Reviewing mutations in a minibinder for a Zoogloea thioredoxin-like protein

The target is a thioredoxin-like fold domain-containing protein from Zoogloea, possibly one domain of a longer chain.

Target sequence: MFARLSARIVALTAALLLATHTAAAGPPAALQSSLHEAGGRPDLLYVVLFSLPDCPYCVAVRQAYLPALPDDPRFGERVRIREVGIGSTKQLVDFDGQKASHADVARRLKVKFAPTVLFLDAGGQPRAEPLLGGDSVGFYGGYLEKRVMQALEAIPRARRD

Starting binder, 63 residues: MKILLSEIIGDNIIEVYQNDDDDDDDDDIIEVKIYFKDGRIITIYVYRKDLKDLLDYIKEEFR

Co-folded model of the target and the binder:
Amino acid sequence: MFARLSARIVALTAALLLATHTAAAGPPAALQSSLHEAGGRPDLLYVVLFSLPDCPYCVAVRQAYLPALPDDPRFGERVRIREVGIGSTKQLVDFDGQKASHADVARRLKVKFAPTVLFLDAGGQPRAEPLLGGDSVGFYGGYLEKRVMQALEAIPRARRD
Amino acid sequence: MKILLSEIIGDNIIEVYQNDDDDDDDDDIIEVKIYFKDGRIITIYVYRKDLKDLLDYIKEEFR
């Protein structure tokens, strides 16, 4: 592939690869329902919303507060946003790589109240105090950021050797 | 939504709300508001079957 036609083919494949990158911007559906990340990322923080149906503050946390965390240049690449329906029979991959229902995870972590946000390391261990309930005074974003920073400080960064 | 219960726990007022649904189903979602002395309001949702656990938690946490 040493001809000028090779350069045109590379440009076309580069455009196709760019299009596929944009089409795959979100994680696959199975990974969105997973508390386990293949490849061993012990430096990750899972920010996990525990929710119920008909919960307006759950909607606010999900839509207004959590999505900004992965985009924060200070820490965002270490952060994974997940949601557990407290009574849901839907399946997910638990922190240990085994299948569980959402309700089983909530019961194991003793979460019955919504909204609850837990700050869990890759082993499912808490690294900051939970956030419980919806706050009418508008400080939720600040509480969330403080908890994320506390949890990440408690989780060792990945090392490259 | 209607008030099921209003109670004082420590210096805090607790209000318990239910949808206007006539069903007393264990899967009904109950809204609980905690009115703190300093003016904060925290809102928590539970299944009806878990309401006692929430009220017990509030009593322990916010005495």

The site is mostly loops, around target L52 to Y57, G87, K112 to P115 and L132 to V137. The binder's fourth strand makes backbone hydrogen bonds to target A114, G134 and S136, and its helix lies against target K112, F113 and L132. All structures and binding effects here are computed estimates that experiments have yet to confirm. Each trial mutates the best binder so far, called the incumbent.

Trial 1 changes V to T at position 46 in the strand and L to V at position 54 in the helix, both touching target F113. The variant is predicted to match the incumbent and is not kept. T46 adds a hydrogen bond to the target K112 backbone, perhaps offset by lost contacts with target L132 and A114.

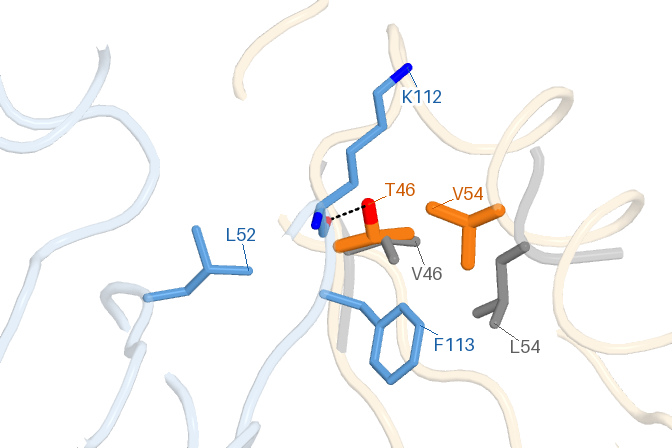
V to T at 46 and L to V at 54 near target K112 and F113, with old side chains gray, new ones orange and target residues blue. The close-ups each come from a single predicted structure, whose polar contacts are dashed; some don't hold up in repeat predictions, and the text doesn't count them.

Trial 2 combines V to T at position 46 with I to T at 42, beside target G133, and Y to L at 57, against target F113 and L132. The modelled complex is likely no tighter or looser, so the incumbent stays. The T46 hydrogen bond recurs and T42 still meets target G133, but the smaller L57 no longer reaches target L132.

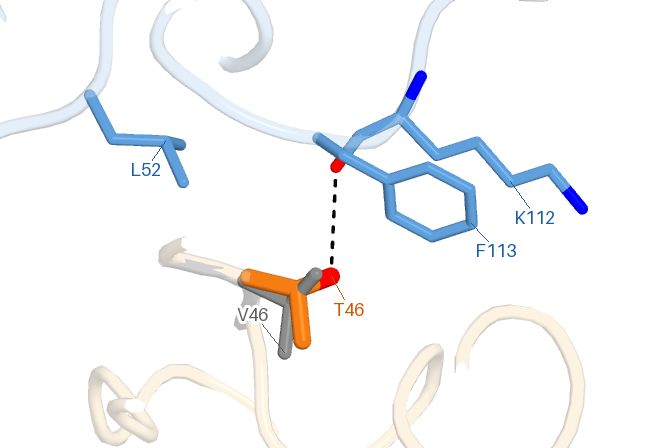
V to T at 46, with target L52, K112 and F113.

Trial 3 changes R to K at position 40, which grazes target V137, and Y to R at 45, whose ring nestles among target C55, P56, Y57 and A114. The variant seems, by prediction, to bind less strongly. R45 hydrogen-bonds to the target D54 backbone but leaves target P56 and Y57, suggesting that a polar bond poorly replaces a ring here.

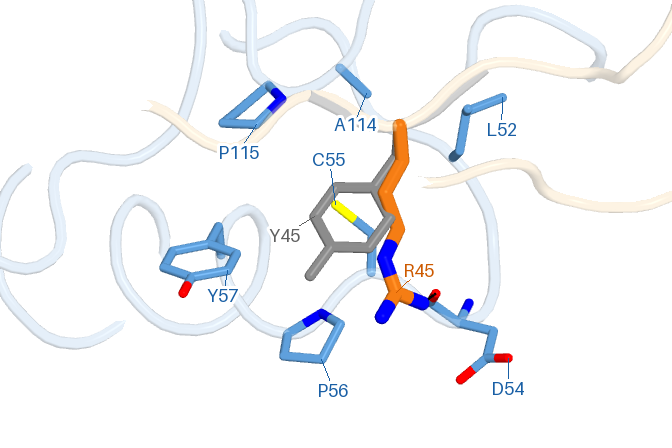
Y to R at 45, with target D54, C55, P56 and Y57.

Trial 4 makes Y to F at position 45, beside target P56, I to K at 41, which hydrogen-bonds to target S136, and L to R at 54, against target F113. With these present, predicted binding is greatly diminished. F45 keeps most ring contacts, whereas K41 loses the bonds to target S136 and R54 trades target F113 for the like-charged K112. Those two are the likelier culprits.

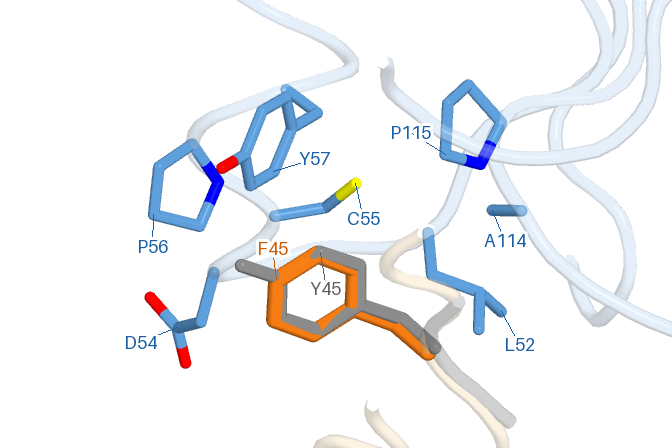
Y to F at 45, with target C55, P56, Y57 and A114.

Trial 5 pairs V to T at position 46 with Y to F at 57, both neighbours of target F113. Set against the incumbent, its computed binding is indistinguishable, and it is not kept. F57 retains target F113 and L132, so the tyrosine hydroxyl looks dispensable here.

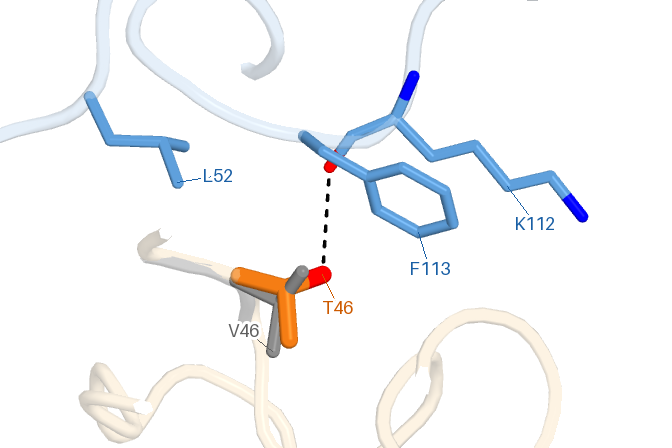
V to T at 46, beside target K112 and F113.

Trial 6 makes I to T at position 44, Y to R at 45 and L to E at 54. The old residues cover target F113, L132 and the patch around target P56. In silico, affinity should fall sharply. No reliable bound arrangement emerges, plausibly because polar groups replace so much of the hydrophobic face.

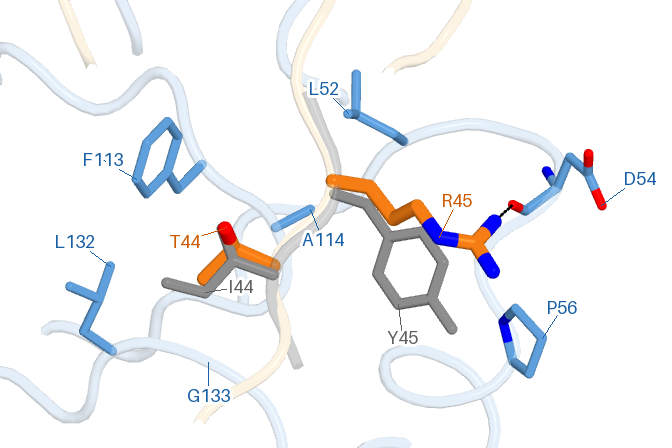
Y to R at 45 and I to T at 44, with target P56, F113 and L132.

Trial 7 makes Y to H at position 35, which has no steady target contact, V to T at 46, beside target F113, and Y to R at 47, against target L52 and G87. The variant is predicted to outperform the incumbent and replaces it, carrying all three mutations forward. T46 bonds to the target K112 backbone, while R47 keeps target L52 but leaves G87. Earlier T46 variants only tied, which points toward R47 or H35. Arginine might offset the binder's acidic loop, but the contacts do not explain the gain.

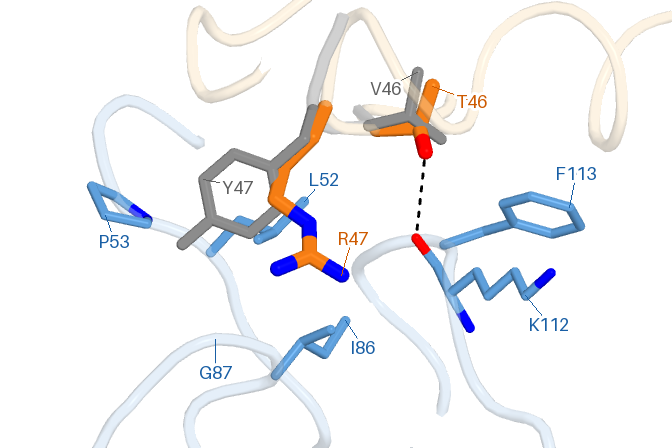
Y to R at 47 and V to T at 46, with target L52, G87 and K112.

Trial 8 makes I to F at position 44 and L to F at 54, both touching target F113, and Y to L at 45, beside target P56. The modelled complex is likely much looser than the incumbent's. L45 loses target P56 and Y57, so hydrophobicity alone seems insufficient there. Both new rings still meet target F113 and may crowd it.

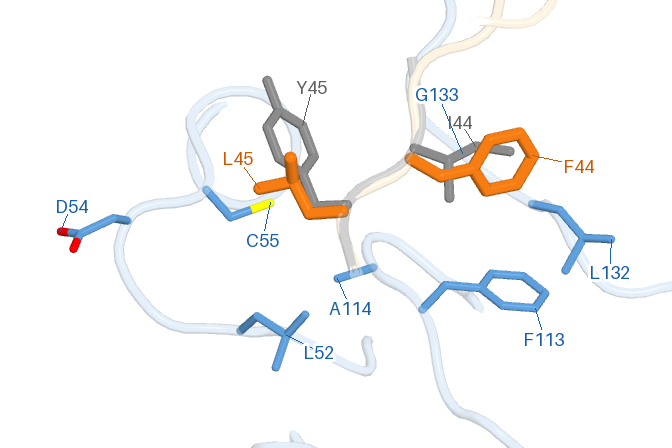
Y to L at 45 and I to F at 44, with target C55, F113 and L132.

Trial 9 changes R to Q at position 47, against target L52, and Y to F at 57, against target F113 and L132. Predicted binding seems weaker than the incumbent's. The contacts are unchanged and offer no explanation, but F57 was tolerated earlier, so losing arginine's charge or length is the suspect.

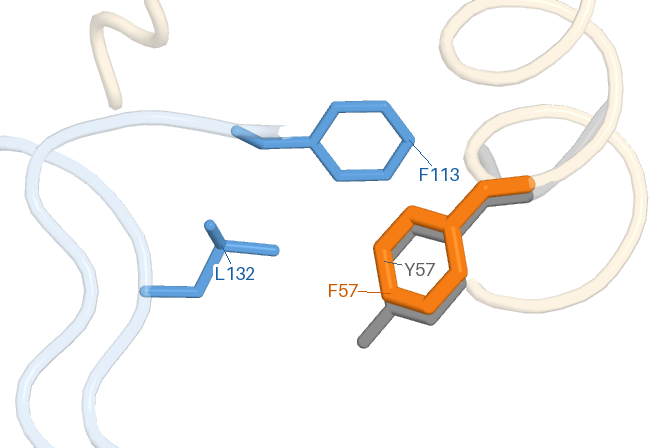
Y to F at 57, with target F113 and L132.

Trial 10 changes I to Q at position 42, now only brushing target L132 to D135, and Y to W at 45, among target C55, P56, Y57 and A114. With both present, computed binding appears enhanced, and this becomes the incumbent. Q42 hydrogen-bonds to the target L132 backbone, and the larger W45 reaches target P115. An amide plausibly suits the exposed backbone of this glycine-rich loop, though either mutation could be responsible.

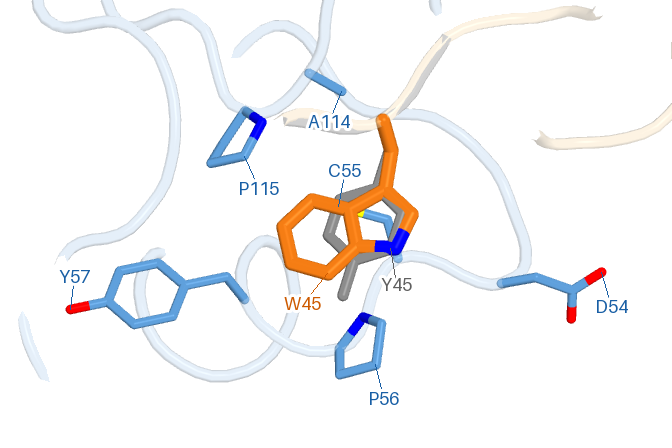
Y to W at 45, with target C55, P56, Y57 and P115.

Trial 11 makes W to Y at position 45, beside target P115, with L to V at 54 and Y to F at 57, both against target F113. Compared with the incumbent, its predicted binding is inferior. Y45 falls short of target P115, and binder I44 and D53 lose target L132 and F113 respectively. The shorter V54 may shift the helix, though no mutation is isolated.

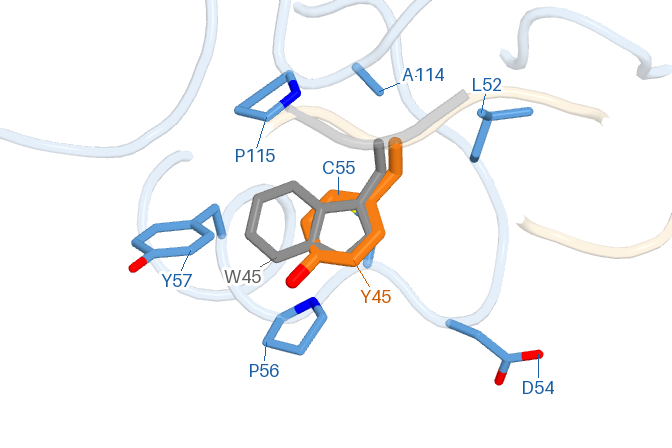
W to Y at 45, with target C55, P56, Y57 and P115.

Trial 12 makes I to V at position 9, without steady target contact, Q to I at 42, bonded to target L132, and L to V at 54, against target F113. In silico, these should lower affinity. I42 touches target D135 but cannot make the side-chain hydrogen bond, and binder I44 and D53 lose the same contacts as before. Both effects may contribute.

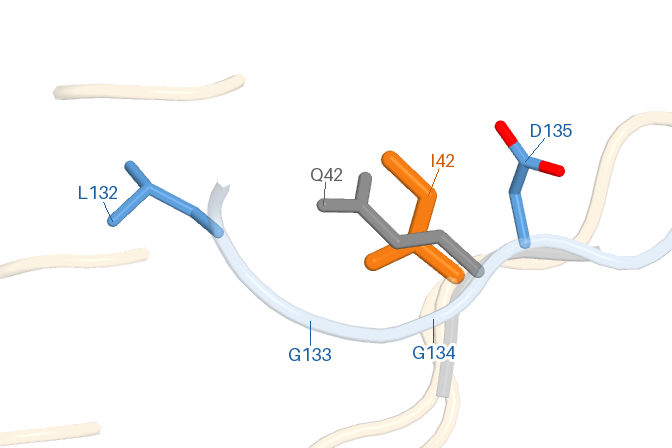
Q to I at 42, beside target L132 to D135.

Trial 13 makes Q to I at position 42, W to Y at 45 and R to Y at 47, which meet target L132, P115 and L52 respectively. If these go ahead, the incumbent is predicted to remain by far the better binder. Y47 regains target G87, but the Q42 bond and the reach to target P115 vanish. The size of the drop suggests that these reversions undo more than one gain.

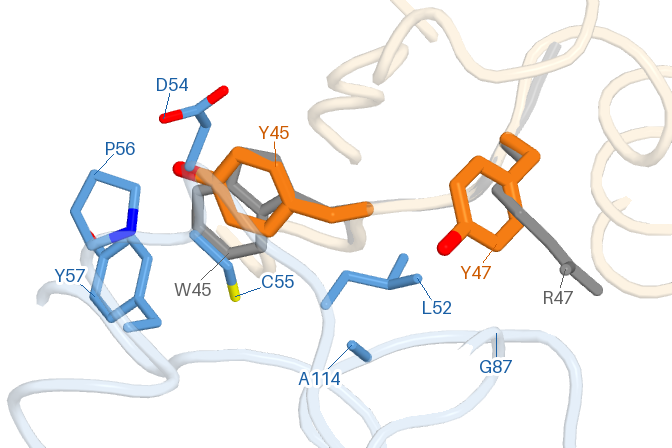
W to Y at 45 and R to Y at 47, with target L52, P56 and G87.

Trial 14 changes D to H at position 28, a loop residue without steady target contact, and L to V at 54, against target F113. The modelled complex is likely far looser. V54 still touches target F113, but binder R40 leaves target V137 and binder I41 loses its bonds to target S136. That end of the strand apparently lifts away, for reasons the local contacts do not reveal.

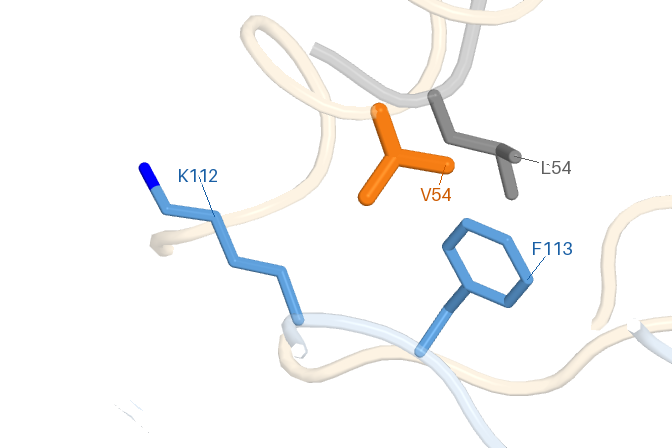
L to V at 54, with target K112 and F113.

Trial 15 changes I to V at position 13, without steady target contact, and W to Y at 45, beside target P56 and P115. The variant seems to bind about as strongly in the model, and the incumbent stays. Y45 gives up target P115 but keeps C55, P56 and Y57. Either ring apparently serves, making Q42 the likelier source of the gain in trial 10.

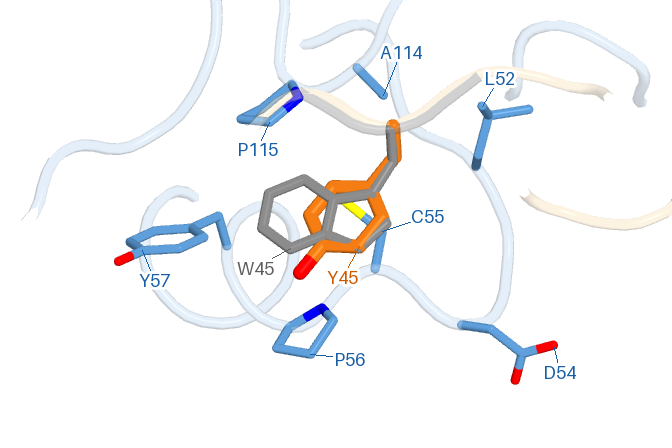
W to Y at 45, with target P56, Y57, A114 and P115.

Trial 16 changes R to L at position 40, against target V137, and R to W at 47, against target L52. With these present, predicted binding is sharply diminished. L40 adds target D135 and W47 adds target P53, but binder I29 loses target L52 to D54. The bulky indole may displace it, and removing two positive charges may also cost.

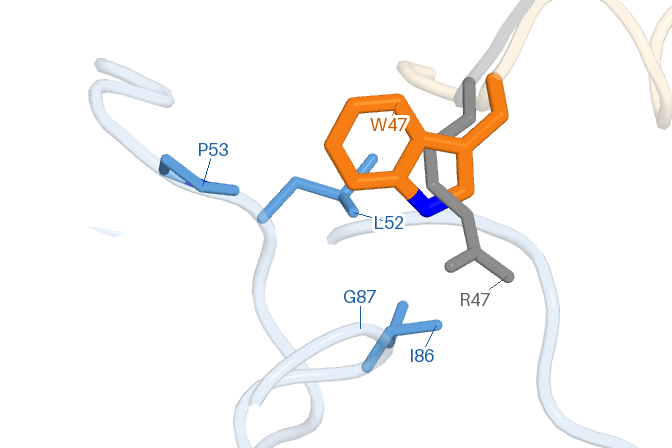
R to W at 47, with target L52, P53, I86 and G87.

Trial 17 changes L to V at position 54, against target F113, and Y to L at 57, against target F113 and L132. Set against the incumbent, its computed binding is far inferior. L57 has no steady contact, and binder I44 loses target L132. Each mutation appeared in an early tie, so shrinking both together may leave this hydrophobic patch too bare.

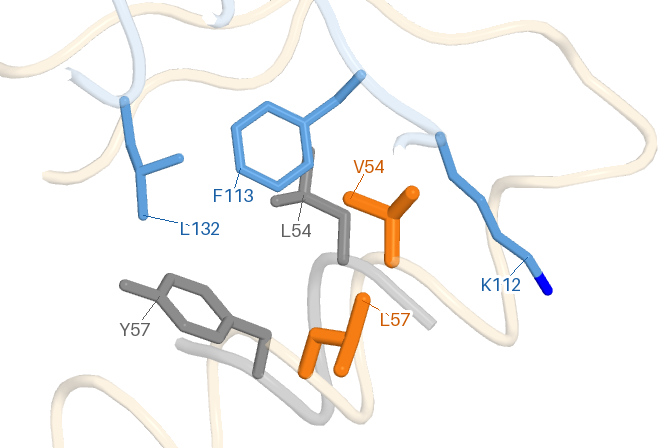
L to V at 54 and Y to L at 57, with target K112, F113 and L132.

The best design is that of trial 10, with H35, Q42, W45, T46 and R47. It is predicted to bind far better than the start, through a confidently modelled interface.

Final binder: MKILLSEIIGDNIIEVYQNDDDDDDDDDIIEVKIHFKDGRIQTIWTRRKDLKDLLDYIKEEFR

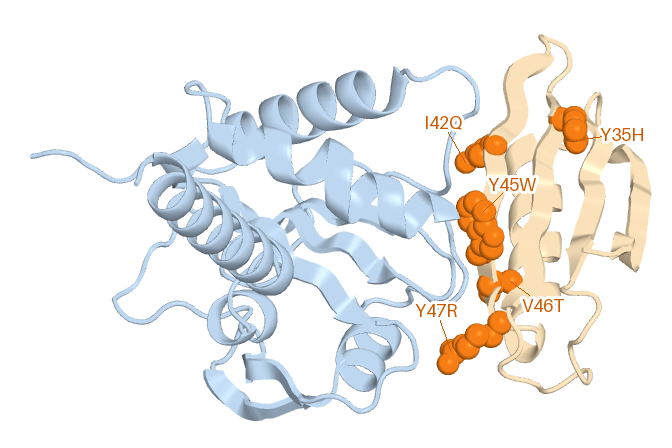
The whole final complex, with the target pale blue, the binder pale orange and side chains differing from the start as orange spheres.

The predictions favor a binder strand whose positions 41, 43 and 45 pair with the backbone of target S136, G134 and A114. They favor W or Y at 45 against target C55, P56 and Y57, an amide at 42 for the target L132 backbone, and R at 47 alongside binder I29 at target L52. T46 adds a bond to target K112, with no clear benefit of its own. Binder I44, L54 and an aromatic at 57 cover target F113 and L132, while binder D53 forms a salt bridge with target K112.

The predictions disfavor losing the ring at 45, putting charge at 54, shrinking 54 and 57 together, replacing R47 and loosening the strand at target S136. V54 is doubtful, tying once but appearing only in weaker variants afterwards. Every trial combines mutations, so these preferences for single positions remain inferences.